# Fitting a nanobody to a Streptomyces DUF302 protein

This site on a DUF302 domain-containing protein from Streptomyces mixes greasy and charged surface. Valines, alanines and a tyrosine lie among acidic and basic side chains, spread over strands and loops. A binder has to cover the nonpolar parts without leaving the neighbouring charges stripped of water and unpaired.

Target sequence: MTAPRTITLSTVDHGNVTVPEPSWCTGHDGQQPGHRVDIVHKGPDIVLGFLGAEVLAAGLAQCPFTTVAGPELGGPTVGVSVYPPGRVLTPVALYDLAATLDTYADRLRALADELTAILAGGEH

Starting nanobody: QVQLVETGGGLVQPGGSLRLSCTASRFNFNNFAMNWVRQAPGKGLEWLSGINPRSFYTSYADSVKGRFTISRDNAKNTLYLQMNSLQPDDTAVYFCARAKPRFGPFGLDEIAYWGQGTQVTVSS

Structure prediction before any mutation:
């Protein structure tokens, strides 16, 4: 078995802190030292882009030393951070989001049909 | 010791524009949602705007929507607020504010750290 990866980060309140570095974390390069509770691991985002804009982004996230409750707001357990909702999702919740997006696509198609009918009836 | 230093305040005539800057240090700016908040003389705190770490999702209070634009430059650890069409009611101390160490929504209840503020005065 391979030993867990670790990283040592400077903190302003606990000196150097050695923590597990998840394989999915994009790293901490170029970061200024902060408090231990502010340590964050973040993976790369998958992004829904449209017409040159980002409209949804999701990526792995973990705040190993946070003291605040509410796992859907981010915590020591790894989850998926999603914006715009501003929530951190479990696997079940992420699959539910995927299903919701599938349904929303059907609703957009229905709205496009409605618009087509409106424009055909009110042709200008 | 999270540090947030606002600059760019001053005296401006009604209809004028100002751009506020907030330089952040002693934390990993890239991982945190950021907010702007103001306090008018004799009034409570008013949340104005928030921006997610990747800058693609922003939100505004109704009182400033369409006139103010939040942005950030993660390479420079700097948060911005472009304020246009300023009115006397916009006179306040403006604060840069960092979110709690998690990936939650925007708002006053989600703020962990504040700057010292910069004065904006809109008068003839």

All structures and outcomes here are computed, not measured. Residues are numbered sequentially along each chain, with no antibody scheme, and mutations are always in the nanobody.

At the start, CDR1 lies against target Q31, Q32 and V40, while CDR2 covers target Y83 and the strand from E54 to A57. CDR3 pairs its R98 with target D38 and sets its F103 among target K42, A61, C63, S81 and V88.

## 1. F27L/P53D

In CDR1, F27 only grazes target Q32, and in CDR2, P53 rests on target Y83. The mutant is predicted to bind better and becomes the working design.

The L27 backbone hydrogen-bonds to target Q32 and P33, and D53 forms a salt bridge with target K42. A better-seated loop or the charge pair could each explain the gain.

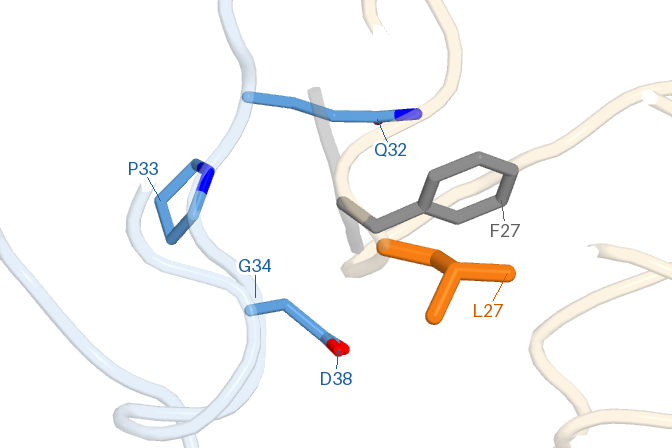
F27L, with the old side chain gray, the new one orange, and target Q32, P33, G34 and D38 blue. These views use one predicted model apiece and draw its polar contacts as dashes; the description keeps to bonds found in a majority of the models.

## 2. F32R/R98Y/P101Q/R102Y

F32 of CDR1 touches target D38 and V40. In CDR3, R98 pairs with target D38, P101 meets target V37 and T66, and R102 lies on target V68 and L73. Predicted binding is worse, so the working design stays.

No reliable pose emerges. Losing the R98 salt bridge may contribute, but the mutations cannot be separated.

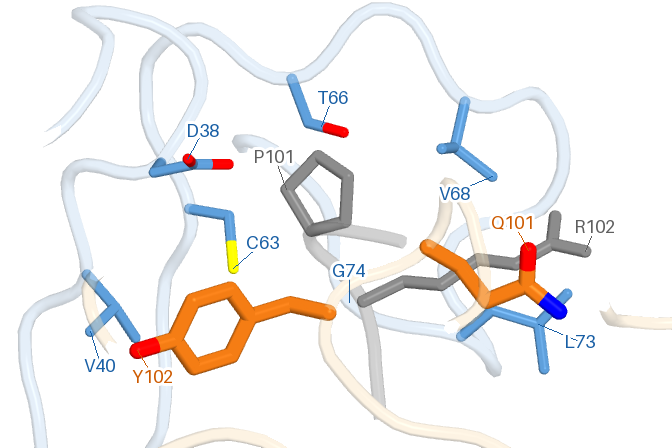
R102Y and P101Q, with target D38, V40, T66, V68 and L73.

## 3. L27T

L27 holds target Q32 and P33 through its backbone. With threonine here, the nanobody is predicted to bind far worse, and leucine stays.

The pose is too uncertain to interpret. Threonine has the same backbone groups, so its short, polar, beta-branched side chain may instead upset the shape of CDR1.

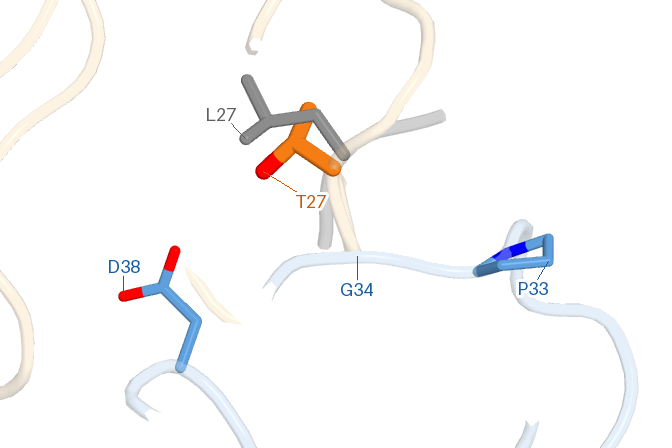
L27T, with target P33, G34 and D38.

## 4. R102P/F103L

R102 lies on target V68 and L73. F103 fills the patch formed by target V40, K42, A61, C63, S81 and V88, and shares a backbone hydrogen bond with target L73. Predicted binding is about the same, and the pair is not adopted.

L103 reaches only target S81 and V88, but P102 takes over target V40 and C63. The smaller residues appear to share much of the phenylalanine's job.

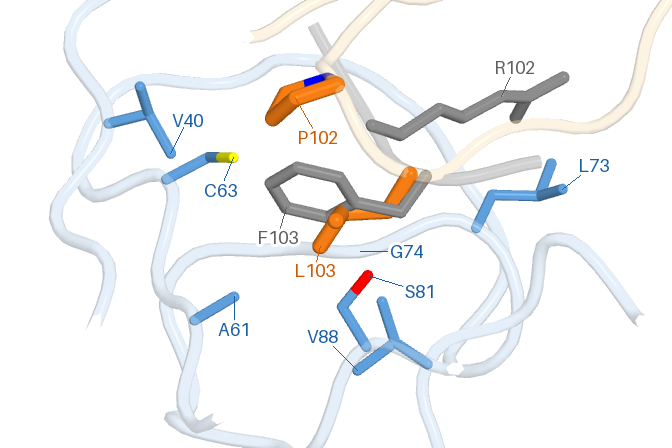
F103L and R102P, with target V40, A61, C63, S81 and V88.

## 5. R26M/P101W/R102W/G104S

R26 of CDR1 contacts target V12 and Q32. In CDR3, P101 meets target V37 and T66, R102 meets target V68 and L73, and the G104 backbone bonds to target Y83. This mutant is predicted to bind worse and is set aside.

M26 still touches target V12, and S104 keeps the backbone bond. W101 lies on target V68, while W102 enters the patch around target A61, which F103 no longer touches. Binder Y113 also loses its hydrogen bond to target D38. The bulky rings may displace more than they add.

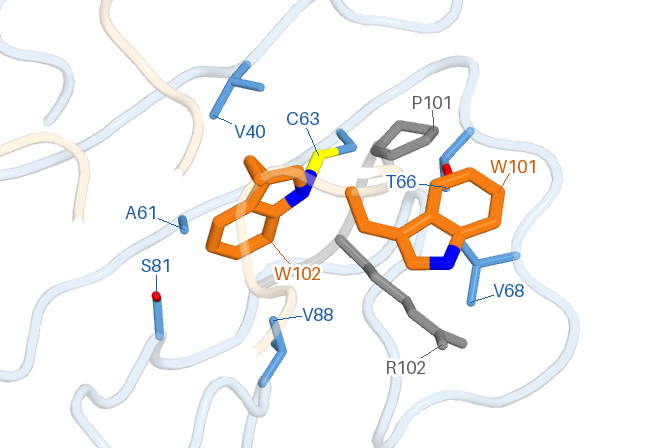
R102W and P101W, with the old binder laid onto the new pose near target V40, A61, C63, V68 and V88.

## 6. F32M/R102F

F32 sits against target D38 and V40, and R102 against target V68 and L73. The prediction is essentially unchanged, and the working design stands.

The pose shifts, with M32 only brushing the target. F102 covers target V40, K42, A61, S81 and V88, and binder F103 picks up target V68, while some CDR1 and CDR2 contacts go. Gains and losses seem to cancel.

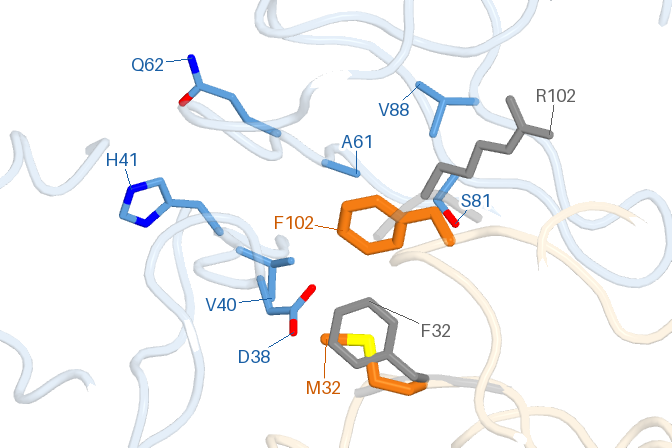
R102F and F32M, with the old binder laid onto the new pose near target D38, V40, A61, S81 and V88.

## 7. A99D

A99 in CDR3 has no consistent contact with the target. The aspartate mutant is predicted to bind better and is carried forward.

D99 has no consistent contact either, so the contacts do not explain the gain. An effect on the conformation of CDR3 is one possibility.

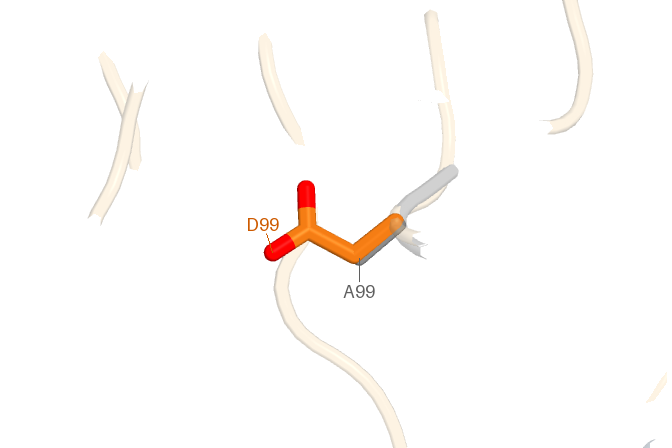
A99D, with no target residue close enough to draw.

## 8. F56K/Y113S

F56 in CDR2 lies across target E54, A57 and Y83. Y113 in CDR3 touches target H35 and hydrogen-bonds to target D38. Predicted binding is far worse, and neither mutation is kept.

K56 retains only target E54, without a salt bridge, and S113 has no steady partner. Despite a few gains elsewhere, CDR1 loses backbone bonds to target Q32 and P33. Lost ring packing is a likely cause, at either position or both.

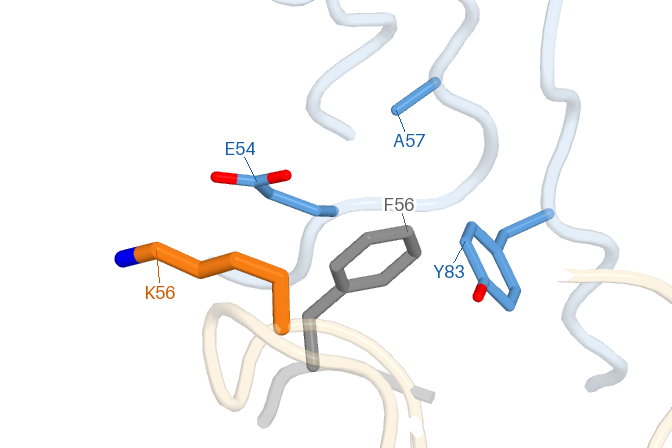
F56K, with target E54, A57 and Y83.

## 9. R98Y

R98, at the base of CDR3, forms a salt bridge with target D38. The mutant is predicted to bind worse, so arginine remains.

Y98 touches and hydrogen-bonds to the same aspartate, but a neutral hydroxyl is probably a poor substitute for a positive charge. Binder D53 also comes close to the like-charged target D45.

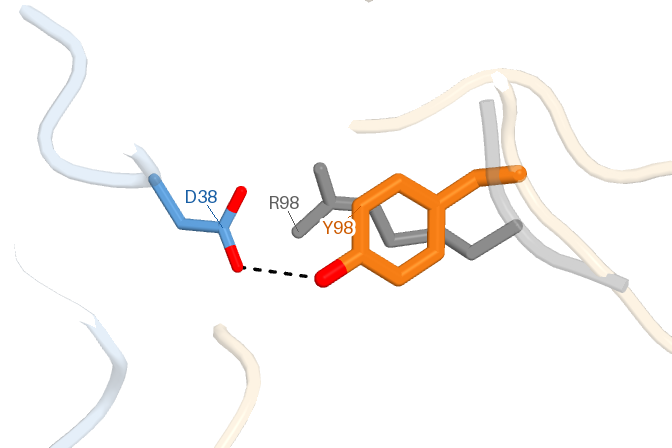
R98Y, with target D38.

## 10. P101H/F103L

P101 now contacts target V37, D38, T66 and V68, while F103 occupies the patch around target A61 and bonds to the target L73 backbone. The pair is predicted to bind far worse and is dropped.

H101 lies on target V68 and L73, and binder R102 loses its hold on that valine. L103 meets only target S81 and Y83. Since L103 is tolerated beside P102 in mutant 4, the trouble may be the loss of P101, or a leucine without a neighbour to cover the vacated surface.

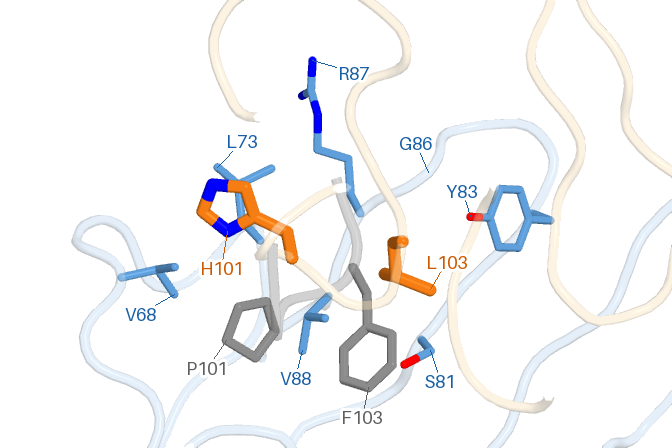
F103L and P101H, with target V68, L73, S81, Y83 and V88.

## 11. R26G/F56Y

R26 touches target V12 and bonds through its backbone to target Q32, while F56 covers target E54, A57 and Y83. Binding is predicted to worsen, leaving the working design as it is.

G26 keeps only the backbone bond. Y56 leaves target Y83 and gains target D45 and V47, and binder R54 loses its salt bridge to target E54. A looser CDR1 or a displaced CDR2 could be responsible.

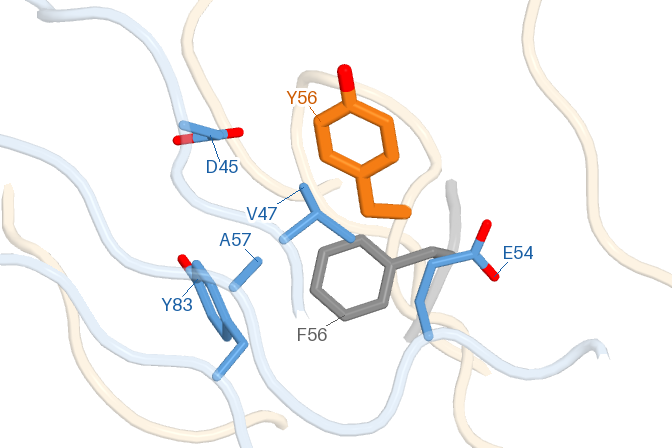
F56Y, with target D45, V47, E54, A57 and Y83.

## 12. L27F

L27 shares a backbone hydrogen bond with target P33. With the starting phenylalanine restored, the nanobody is predicted to bind far worse, so the mutation is not kept.

F27 merely skims target Q32 and P33, and binder Q3, A24 and R26 lose contacts. In this setting, leucine apparently seats CDR1 better than the larger ring does.

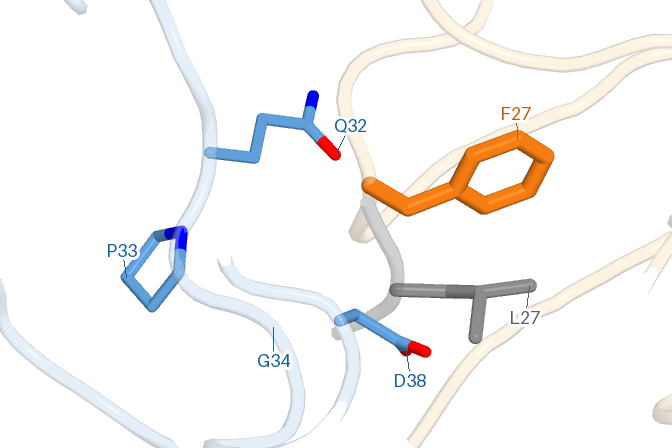
L27F, with target Q32, P33, G34 and D38.

## 13. R98K

R98 pairs with target D38. Lysine is predicted to bind worse, and arginine is retained.

K98 still makes the salt bridge, but binder Q3, A24 and L27 lose hydrogen bonds. Taken with R98Y, this suggests that arginine's reach and flat guanidinium group matter as well as its charge.

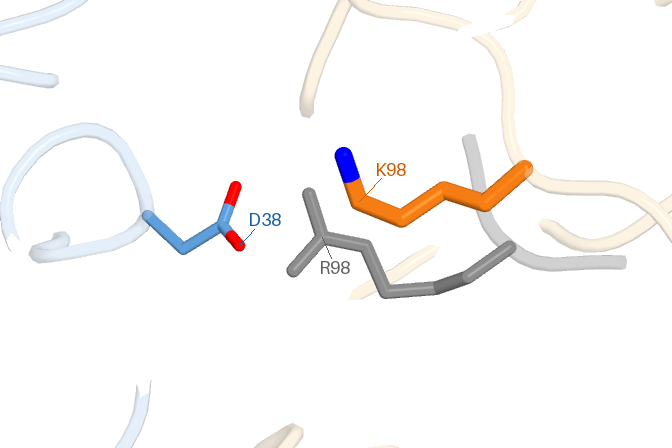
R98K, with target D38.

## 14. N28V/Y57M

N28 in CDR1 hydrogen-bonds to the target D38 backbone, and Y57 in CDR2 rests on target Y83 and P84. Far worse binding is predicted, and the mutant is discarded.

There is no dependable pose to inspect. Valine cannot make a side-chain hydrogen bond and methionine lacks a flat ring, so either change may be costly.

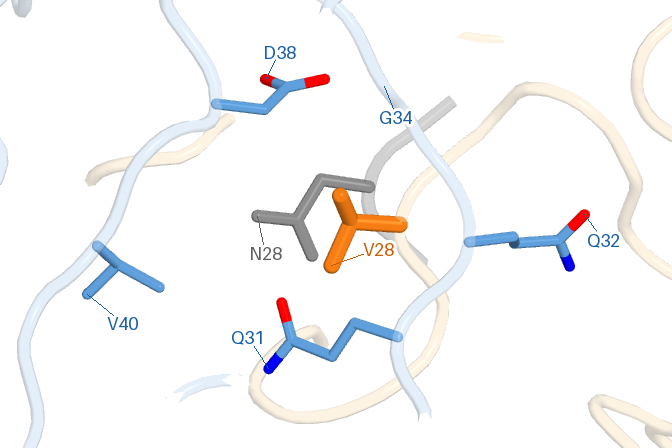
N28V, with target Q31, Q32, G34, D38 and V40.

## 15. L27F/F56H/R102P/F103L

L27 bonds to target P33, and F56 covers target E54, A57 and Y83. R102 holds target V68 and L73, and F103 fills the patch around target A61. The combination is predicted to bind far better and becomes the working design.

The pose shifts. H56 hydrogen-bonds to target D45 and lies against target V47. P102 covers target D38 and V40, while L103 touches target V40 and V88 and bonds through its backbone to target Y83. In CDR1, the F27 backbone bonds to target Q32, and N30 and N31 gain hydrogen bonds to target K42 and D38, respectively.

L27F alone is strongly unfavorable, and R102P/F103L is neutral in an earlier background. H56 is never tested alone, so it cannot take the credit. The mutations may well cooperate in the new pose.

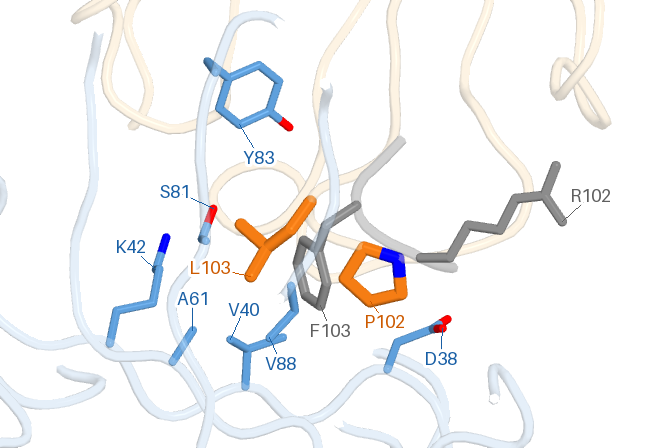
F103L and R102P, with the old binder laid onto the new pose near target D38, V40, Y83 and V88.

## 16. F27P/N31R

The F27 backbone bonds to target Q32. N31 touches target V40 and hydrogen-bonds to target K42 and the target D38 backbone. This mutant is predicted to bind far worse and is not adopted.

P27 touches target G34 instead, R31 keeps only target V40, and binder A24 and N30 lose hydrogen bonds. Proline may distort the loop, and arginine may be too long and too positive for a place beside target K42.

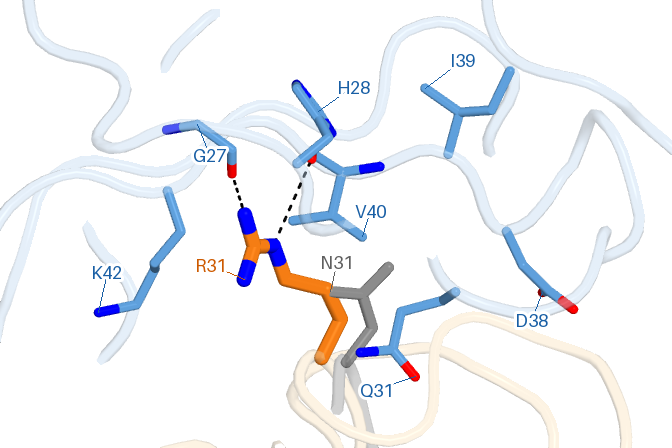
N31R, with target Q31, D38, V40 and K42.

## What this target wants from a binder

The best design overall is mutant 15, which is predicted to bind far better than the start and has a confidently modelled interface. It carries P53D/F56H/A99D/R102P/F103L, with position 27 back at phenylalanine.

Final sequence: QVQLVETGGGLVQPGGSLRLSCTASRFNFNNFAMNWVRQAPGKGLEWLSGINDRSHYTSYADSVKGRFTISRDNAKNTLYLQMNSLQPDDTAVYFCARDKPPLGPFGLDEIAYWGQGTQVTVSS

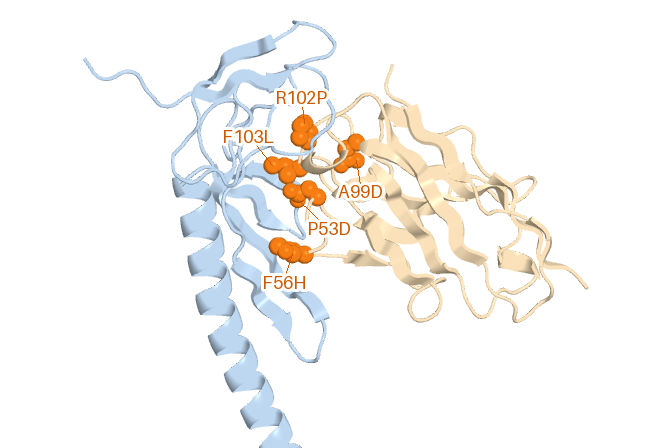
The whole final complex, with the target pale blue, the binder pale orange, and side chains that differ from the start as orange spheres.

The predictions favor nonpolar cover for target V40, V68 and V88, supplied compactly by binder P101, P102 and L103. Aromatics at 102 bring no gain in the combinations tried. Target Y83 is surrounded by binder Y57 and F106, with hydrogen bonds from the backbone of L103 and G104.

Around this core, the favored design gives the target's charges suitable partners: binder D53 and N31 for target K42, binder H56 for target D45, and binder E110 for target R87. Arginine at 98 and aspartate at 99 are preferred in single comparisons before the final pose shift, although neither contacts the target in the final model.

The predictions disfavor lysine or tyrosine at 98 and threonine at 27. They also disfavor the combinations that replace P101, N28 or N31, or that put lysine at 56 with serine at 113. Position 27 does best with a sizeable hydrophobic side chain, but whether that is leucine or phenylalanine appears to depend on the pose, so it is best judged together with the other loops.